# Side-chain chemistry at a minibinder interface with a Kocuria DUF3168 protein

A surface that mixes hydrocarbon with charge poses a double problem: a binder must cover the nonpolar groups without leaving the charged ones stripped of water and unpaired. The site studied here, on a DUF3168 domain-containing protein from Kocuria, was of this kind, with aliphatic side chains lying among arginines and glutamates. All structures and binding outcomes described below were predicted computationally, and none was measured.

Target sequence: MIPPARRRALTEAVFVEALTTAGMTAGVKRPATFPNSPEFLVLFLNGGDHQNLVTETSTVEVEAWARTKTAALQLMHKATNTLEAASFTRGLREVQEERPPVALDTGVDGWFRYTTGVTAQQRTR

Starting binder, 67 residues: MEEGLSPAEQVEAGLERYREAERNGASPDEIAALLLSIYEFAVYNAQFVSPPEIAKLREELLELYAQ

The binder met the target with its second and third helices. On helix 2, Leu36, Tyr39, Val43 and Tyr44 lay along the target helix spanning Arg6 to Glu17, and Asp29 formed a salt bridge with target Arg6. On helix 3, Ile54, Arg58, Leu61 and Tyr65 faced the same target helix, while Leu62 and Ala66 reached neighboring loops. Each mutant was made from the best design so far and compared with it.

## 1. Arg58→Met

Arg58→Met was strongly disfavored by the calculation. The arginine had formed a salt bridge with target Glu17 and rested against target Arg90, despite their like charges. Methionine gave no reliable binding pose, suggesting that the lost ion pair outweighed any relief from repulsion.

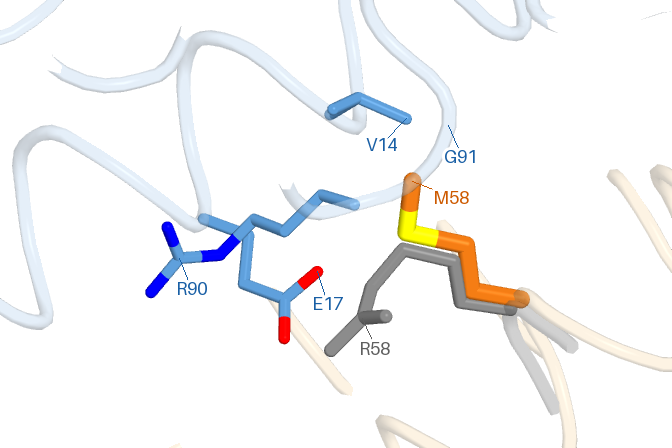
Arg58→Met overlaid on the earlier pose, with the old side chain gray, the new one orange, and target Val14, Glu17, Arg90 and Gly91 blue. These views use one predicted model apiece and draw its polar contacts as dashes; only those that persist from model to model count as bonds in the text.

## 2. Leu62→Val

The Leu62→Val change was predicted to be harmful. Leucine had extended from helix 3 to target Gly91, and with valine the binder could not be placed confidently. A shorter, β-branched side chain may have fallen short of that loop.

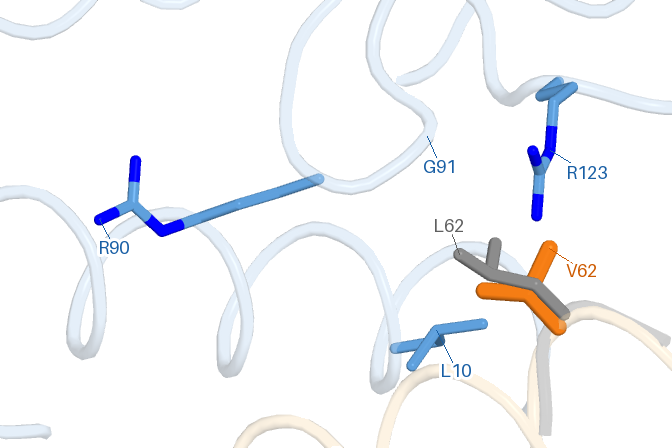
Leu62→Val overlaid on the earlier pose, near target Leu10, Arg90, Gly91 and Arg123.

## 3. Tyr39→Ser, Ile54→His and Gln67→Tyr

Together, Tyr39→Ser, Ile54→His and Gln67→Tyr were predicted to be very harmful. Tyr39 had covered target Leu10, Ala13 and Val14 and hydrogen-bonded to Glu17. Binder Ile54 had also touched that glutamate, whereas the terminal Gln67 had no steady partner. No dependable complex emerged. Loss of the aromatic ring was a plausible cause, but its effect was not isolated.

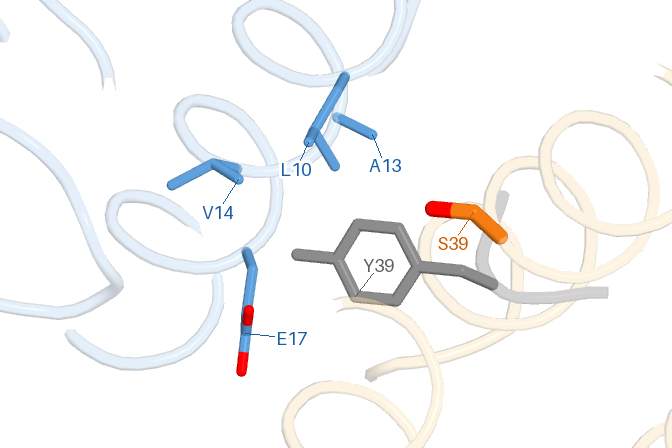
Tyr39→Ser superposed on the earlier pose, with target Leu10, Ala13, Val14 and Glu17.

## 4. Pro28→Ala, Glu40→Pro and Leu61→Gln

The calculation strongly disfavored the combination of Pro28→Ala, Glu40→Pro and Leu61→Gln. Pro28 had made no lasting contact, Glu40 had grazed target Ala9 and Ala13, and Leu61 had lain against target Leu10. The mutant's placement was uncertain. Proline could have distorted helix 2, and glutamine could have spoiled a nonpolar contact.

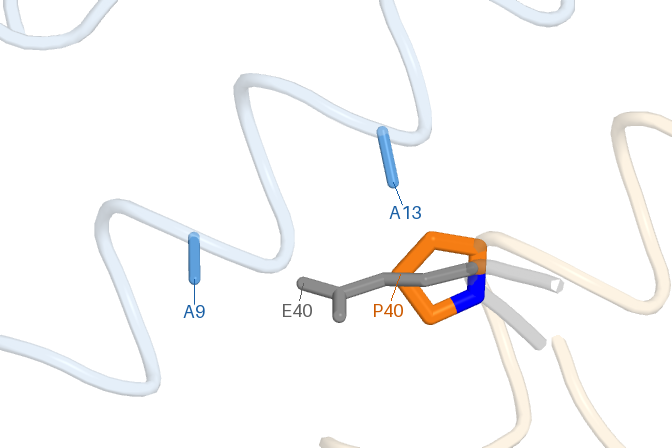
Glu40→Pro overlaid on the earlier pose, beside target Ala9 and Ala13.

## 5. Arg58→Lys

Arg58→Lys was predicted to be very harmful. Lysine retained a positive charge to offer target Glu17, yet yielded no credible pose. Charge alone therefore seemed insufficient, and arginine's longer reach or flat, hydrogen-bonding guanidinium group probably mattered.

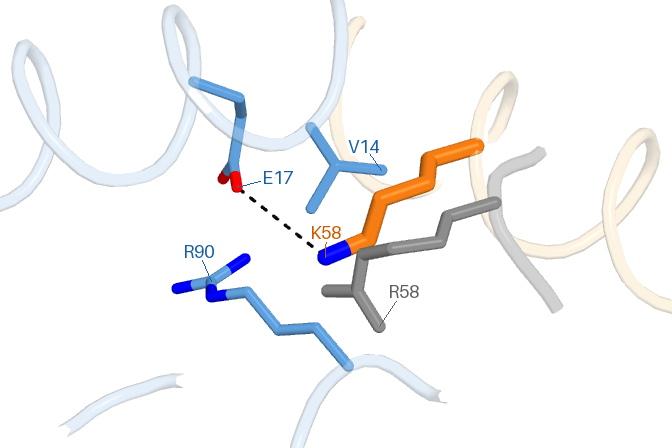
Arg58→Lys with target Val14, Glu17 and Arg90.

## 6. Leu36→Val

The calculation disfavored Leu36→Val. This helix 2 leucine had nestled against target Arg6 and Leu10, and its replacement left the binding mode unresolved. Valine's shorter reach and lower helix propensity may both have contributed.

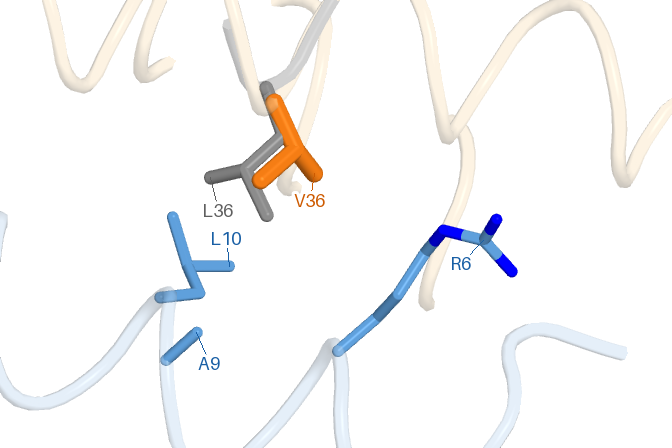
Leu36→Val beside target Arg6, Ala9 and Leu10.

## 7. Leu62→Glu

Leu62→Glu was predicted to be harmless, but offered no advantage and was not kept. Where leucine had pressed against target Gly91, glutamate hydrogen-bonded to that residue's backbone. Set beside the valine result, this suggested that reaching the loop mattered more than being nonpolar.

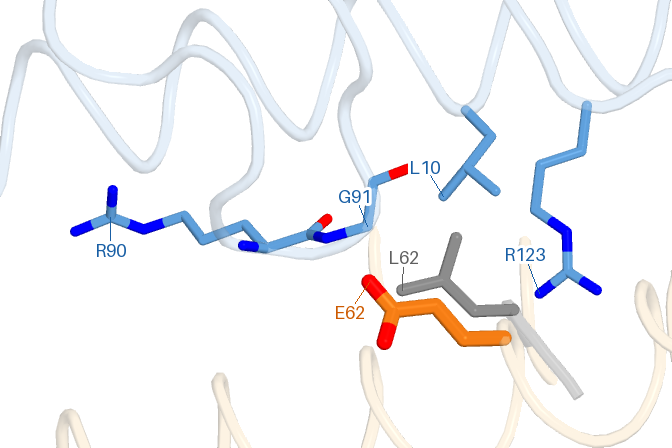
Leu62→Glu among target Leu10, Arg90, Gly91 and Arg123.

## 8. Tyr39→Trp

The Tyr39→Trp mutant was strongly disfavored by the calculation. Tyrosine had combined packing on the target helix with a hydrogen bond to target Glu17, whereas tryptophan produced no trustworthy pose. The indole was perhaps too bulky, and it lacked the hydroxyl.

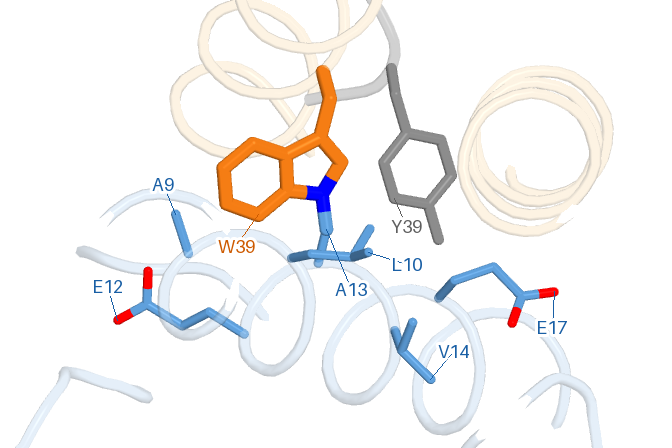
Tyr39→Trp with target residues including Leu10, Ala13, Val14 and Glu17.

## 9. Tyr39→Val

Tyr39→Val was predicted to do considerable harm. The binder no longer had a well-defined position on the target. Although hydrophobic, valine was presumably too small to span target Leu10, Ala13 and Val14, and its side chain could not hydrogen-bond to Glu17.

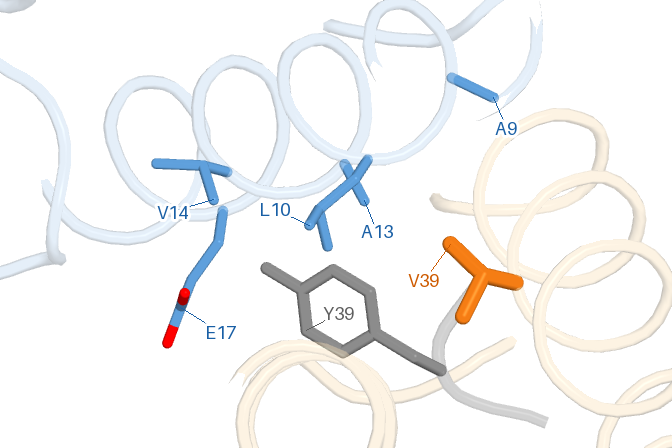
Tyr39→Val facing target Ala9, Leu10, Ala13, Val14 and Glu17.

## 10. Arg58→Asn

The calculation heavily disfavored Arg58→Asn. A short, neutral amide replaced the salt-bridge partner of target Glu17, and no reliable pose remained. With methionine and lysine, this pointed to a need for both the charge and the shape of arginine.

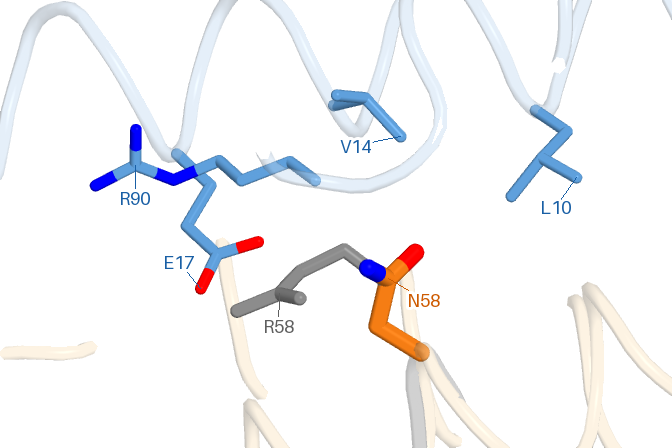
Arg58→Asn superposed on the earlier pose, with target Leu10, Val14, Glu17 and Arg90.

## 11. Tyr39→Met, Arg58→Tyr and Glu59→Tyr

Combining Tyr39→Met, Arg58→Tyr and Glu59→Tyr was predicted to be very harmful. Both polar partners of target Glu17 were replaced, along with binder Glu59, which had only brushed target Arg123. The complex could not be modelled with confidence. This agreed with the single changes at positions 39 and 58 but revealed little about position 59.

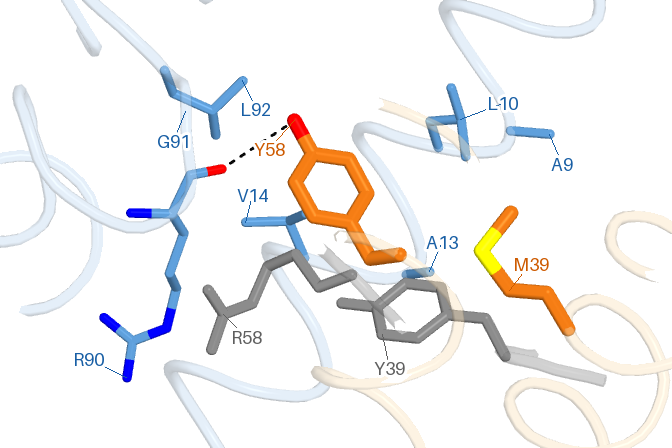
Arg58→Tyr and Tyr39→Met with target residues including Leu10, Ala13, Val14 and Arg90.

## 12. Leu62→Ala

Leu62→Ala was strongly disfavored by the calculation. Cutting the side chain that had met target Gly91 back to a methyl group left no convincing pose. Alanine cost more than valine, while glutamate had been tolerated, supporting the inference that this position needed length.

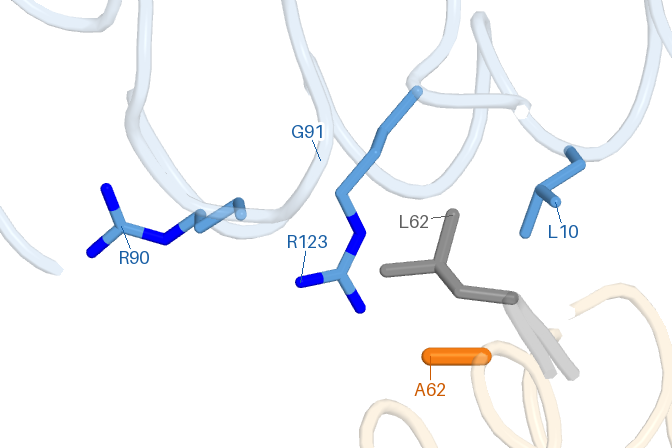
Leu62→Ala overlaid on the earlier pose, near target Leu10, Arg90, Gly91 and Arg123.

## 13. Glu40→Asp, Leu61→Asn and Leu62→Val

The changes Glu40→Asp, Leu61→Asn and Leu62→Val were jointly predicted to be very harmful. The leucines had contacted target Leu10 and Gly91, respectively, while binder Glu40 had been peripheral. Docking became uncertain. The penalty exceeded that of Leu62→Val alone, so the other changes probably added to it, perhaps by putting a polar amide beside target Leu10.

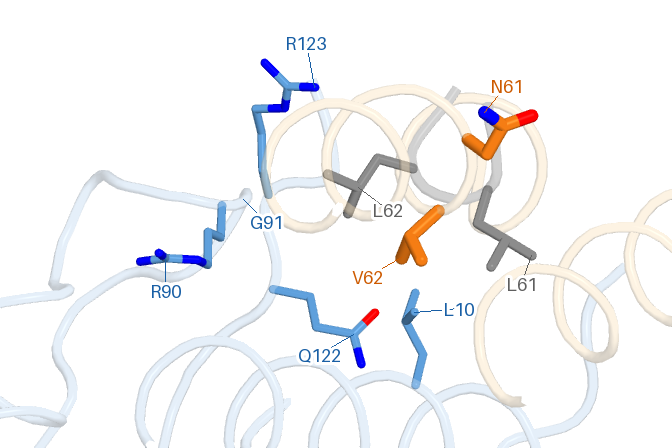
Leu62→Val and Leu61→Asn overlaid on the earlier pose, with target residues including Leu10, Arg90 and Gly91.

## 14. Tyr65→Phe

Tyr65→Phe was favored by the calculation, and this mutant replaced the starting sequence as the best design so far. Near the end of helix 3, phenylalanine preserved the packing against target Ile2, Arg6, Arg7 and Leu10, and its backbone gained a hydrogen bond to target Arg7. The ring thus appeared to be the useful part. Removing the hydroxyl may have eased its burial or let the helix settle differently.

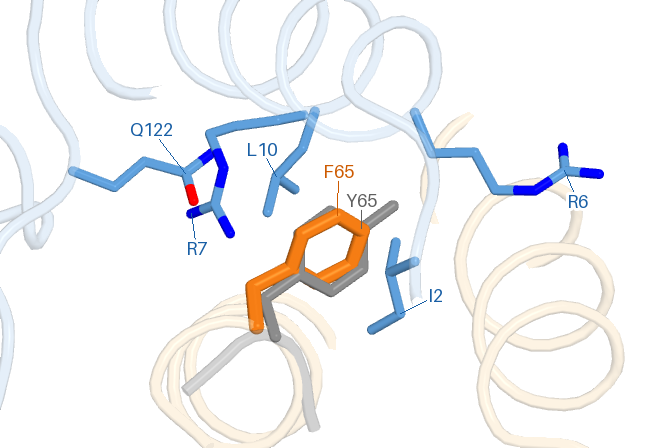
Tyr65→Phe among target Ile2, Arg6, Arg7, Leu10 and Gln122.

## 15. Tyr39→Trp

Repeated in the design carrying Phe65, Tyr39→Trp was again predicted to be very harmful. Tyrosine had lain across target Leu10, Ala13, Val14 and Glu17, hydrogen-bonding to the last, and tryptophan once more gave no dependable pose. The change at position 65 had evidently not relaxed this preference.

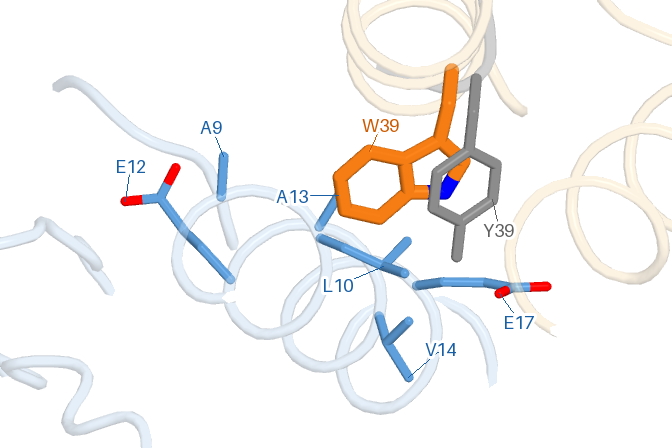
Tyr39→Trp superposed on the earlier pose, with target residues including Leu10, Ala13, Val14 and Glu17.

## 16. Leu61→His

The calculation strongly disfavored Leu61→His. Leucine had made a hydrophobic contact with target Leu10, and with histidine the binder could not be positioned reliably. The flat, polar imidazole was probably a poor match for that aliphatic neighbor, in keeping with the mutants that included glutamine or asparagine here.

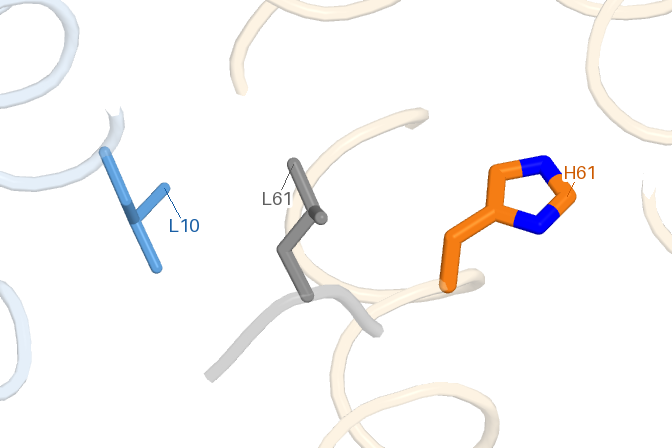
Leu61→His overlaid on the earlier pose, beside target Leu10.

## 17. Ala8→Met

Ala8→Met was predicted to be helpful and was carried forward with Phe65. Neither alanine nor methionine at this helix 1 position made steady contact with the target. Elsewhere, binder Glu59 gained a salt bridge to target Arg123. The effect may have been indirect, but the contacts did not explain how it arose.

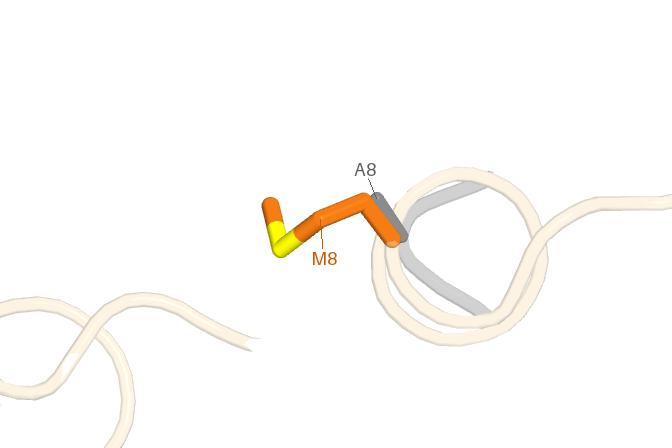
Ala8→Met, with no target residue near enough to be shown.

## 18. Glu40→Gln, Tyr44→Gln and Ala66→Glu

The calculation favored the mutant combining Glu40→Gln, Tyr44→Gln and Ala66→Glu, which became the best design so far. In its parent, Glu40 had sat near the like charge of target Glu12, whereas the neutral Gln40 just skimmed target Ala9 and Ala13. Gln44 gave up tyrosine's packing against target Val16 and Val28, keeping only a glancing contact with the latter. Ala66 had by then scarcely reached target Thr124 and Arg125, but Glu66 lay against target Arg123 and Arg125. The salt bridge from binder Glu59 to target Arg123 was lost.

Reduced repulsion at position 40 and an acidic group beside the target's basic tail were both plausible benefits, although no single change could be credited.

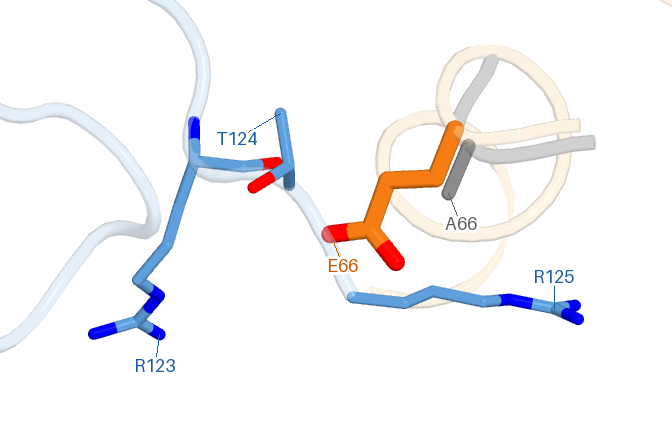
Ala66→Glu beside target Arg123, Thr124 and Arg125.

## 19. Tyr18→Phe, Ile54→Arg and Leu62→Ile

As a set, Tyr18→Phe, Ile54→Arg and Leu62→Ile were predicted to be harmful and were not retained. Position 18, on helix 1, had no steady target contact before or after. Arg54 replaced packing against target Glu17 with a salt bridge, while Ile62 only grazed target Leu10 and Gly91. Looser packing at position 62 may have been responsible, or a glutamate already engaged by the binder may have gained little from another partner, but the effects could not be separated.

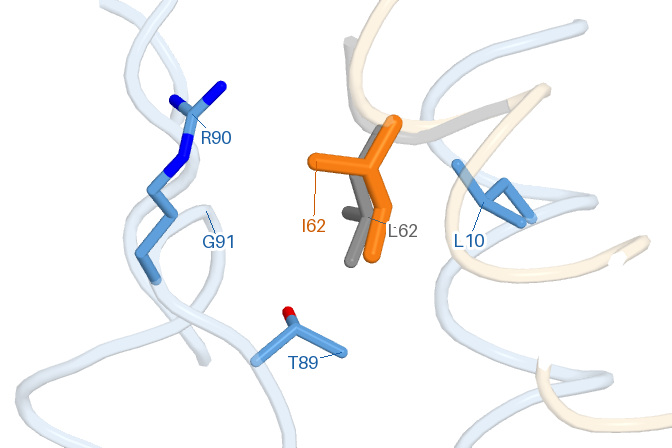
Leu62→Ile with target Leu10, Thr89, Arg90 and Gly91.

## The final design and the preferences of the site

Mutant 18 was the best design overall, carrying Ala8→Met, Glu40→Gln, Tyr44→Gln, Tyr65→Phe and Ala66→Glu. The calculation strongly favored it over the start, and its interface was modelled with confidence.

Final sequence: MEEGLSPMEQVEAGLERYREAERNGASPDEIAALLLSIYQFAVQNAQFVSPPEIAKLREELLELFEQ

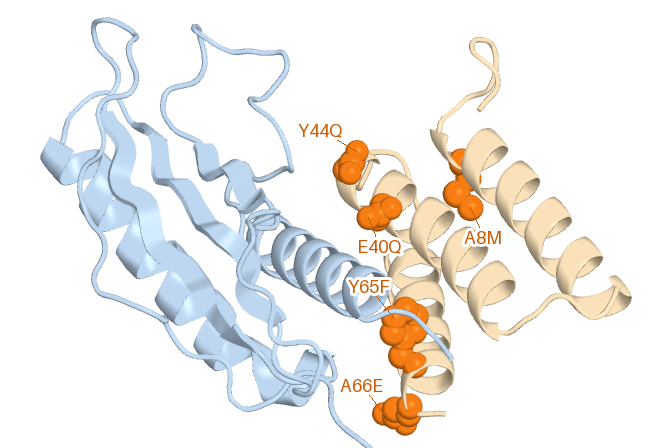
The whole final complex, with the target pale blue, the binder pale orange, and side chains that differ from the start as orange spheres.

The predictions favored a binder organized around target Glu17 and Leu10. The glutamate was best served by binder Tyr39, whose ring also covered the adjacent nonpolar surface, and by binder Arg58. Even tryptophan and lysine, respectively, were poor substitutes. Around target Leu10, the preferred binder residues were leucine at positions 36 and 61 and phenylalanine at 65. Binder Asp29, Val43 and Ile54 kept their contacts in the final design but were never varied alone.

Toward the edge of the site, binder position 62 appeared to need enough length to reach target Gly91, which leucine or glutamate supplied. Glutamines at 40 and 44 and a glutamate at 66, beside the target's terminal arginines, were supported only as a group, while methionine at 8 was favored without a steady contact. The predictions argued against replacing Tyr39 or Arg58, shortening the side chains at 36 or 62, placing a polar group at 61 and, less certainly, introducing proline into the middle of helix 2.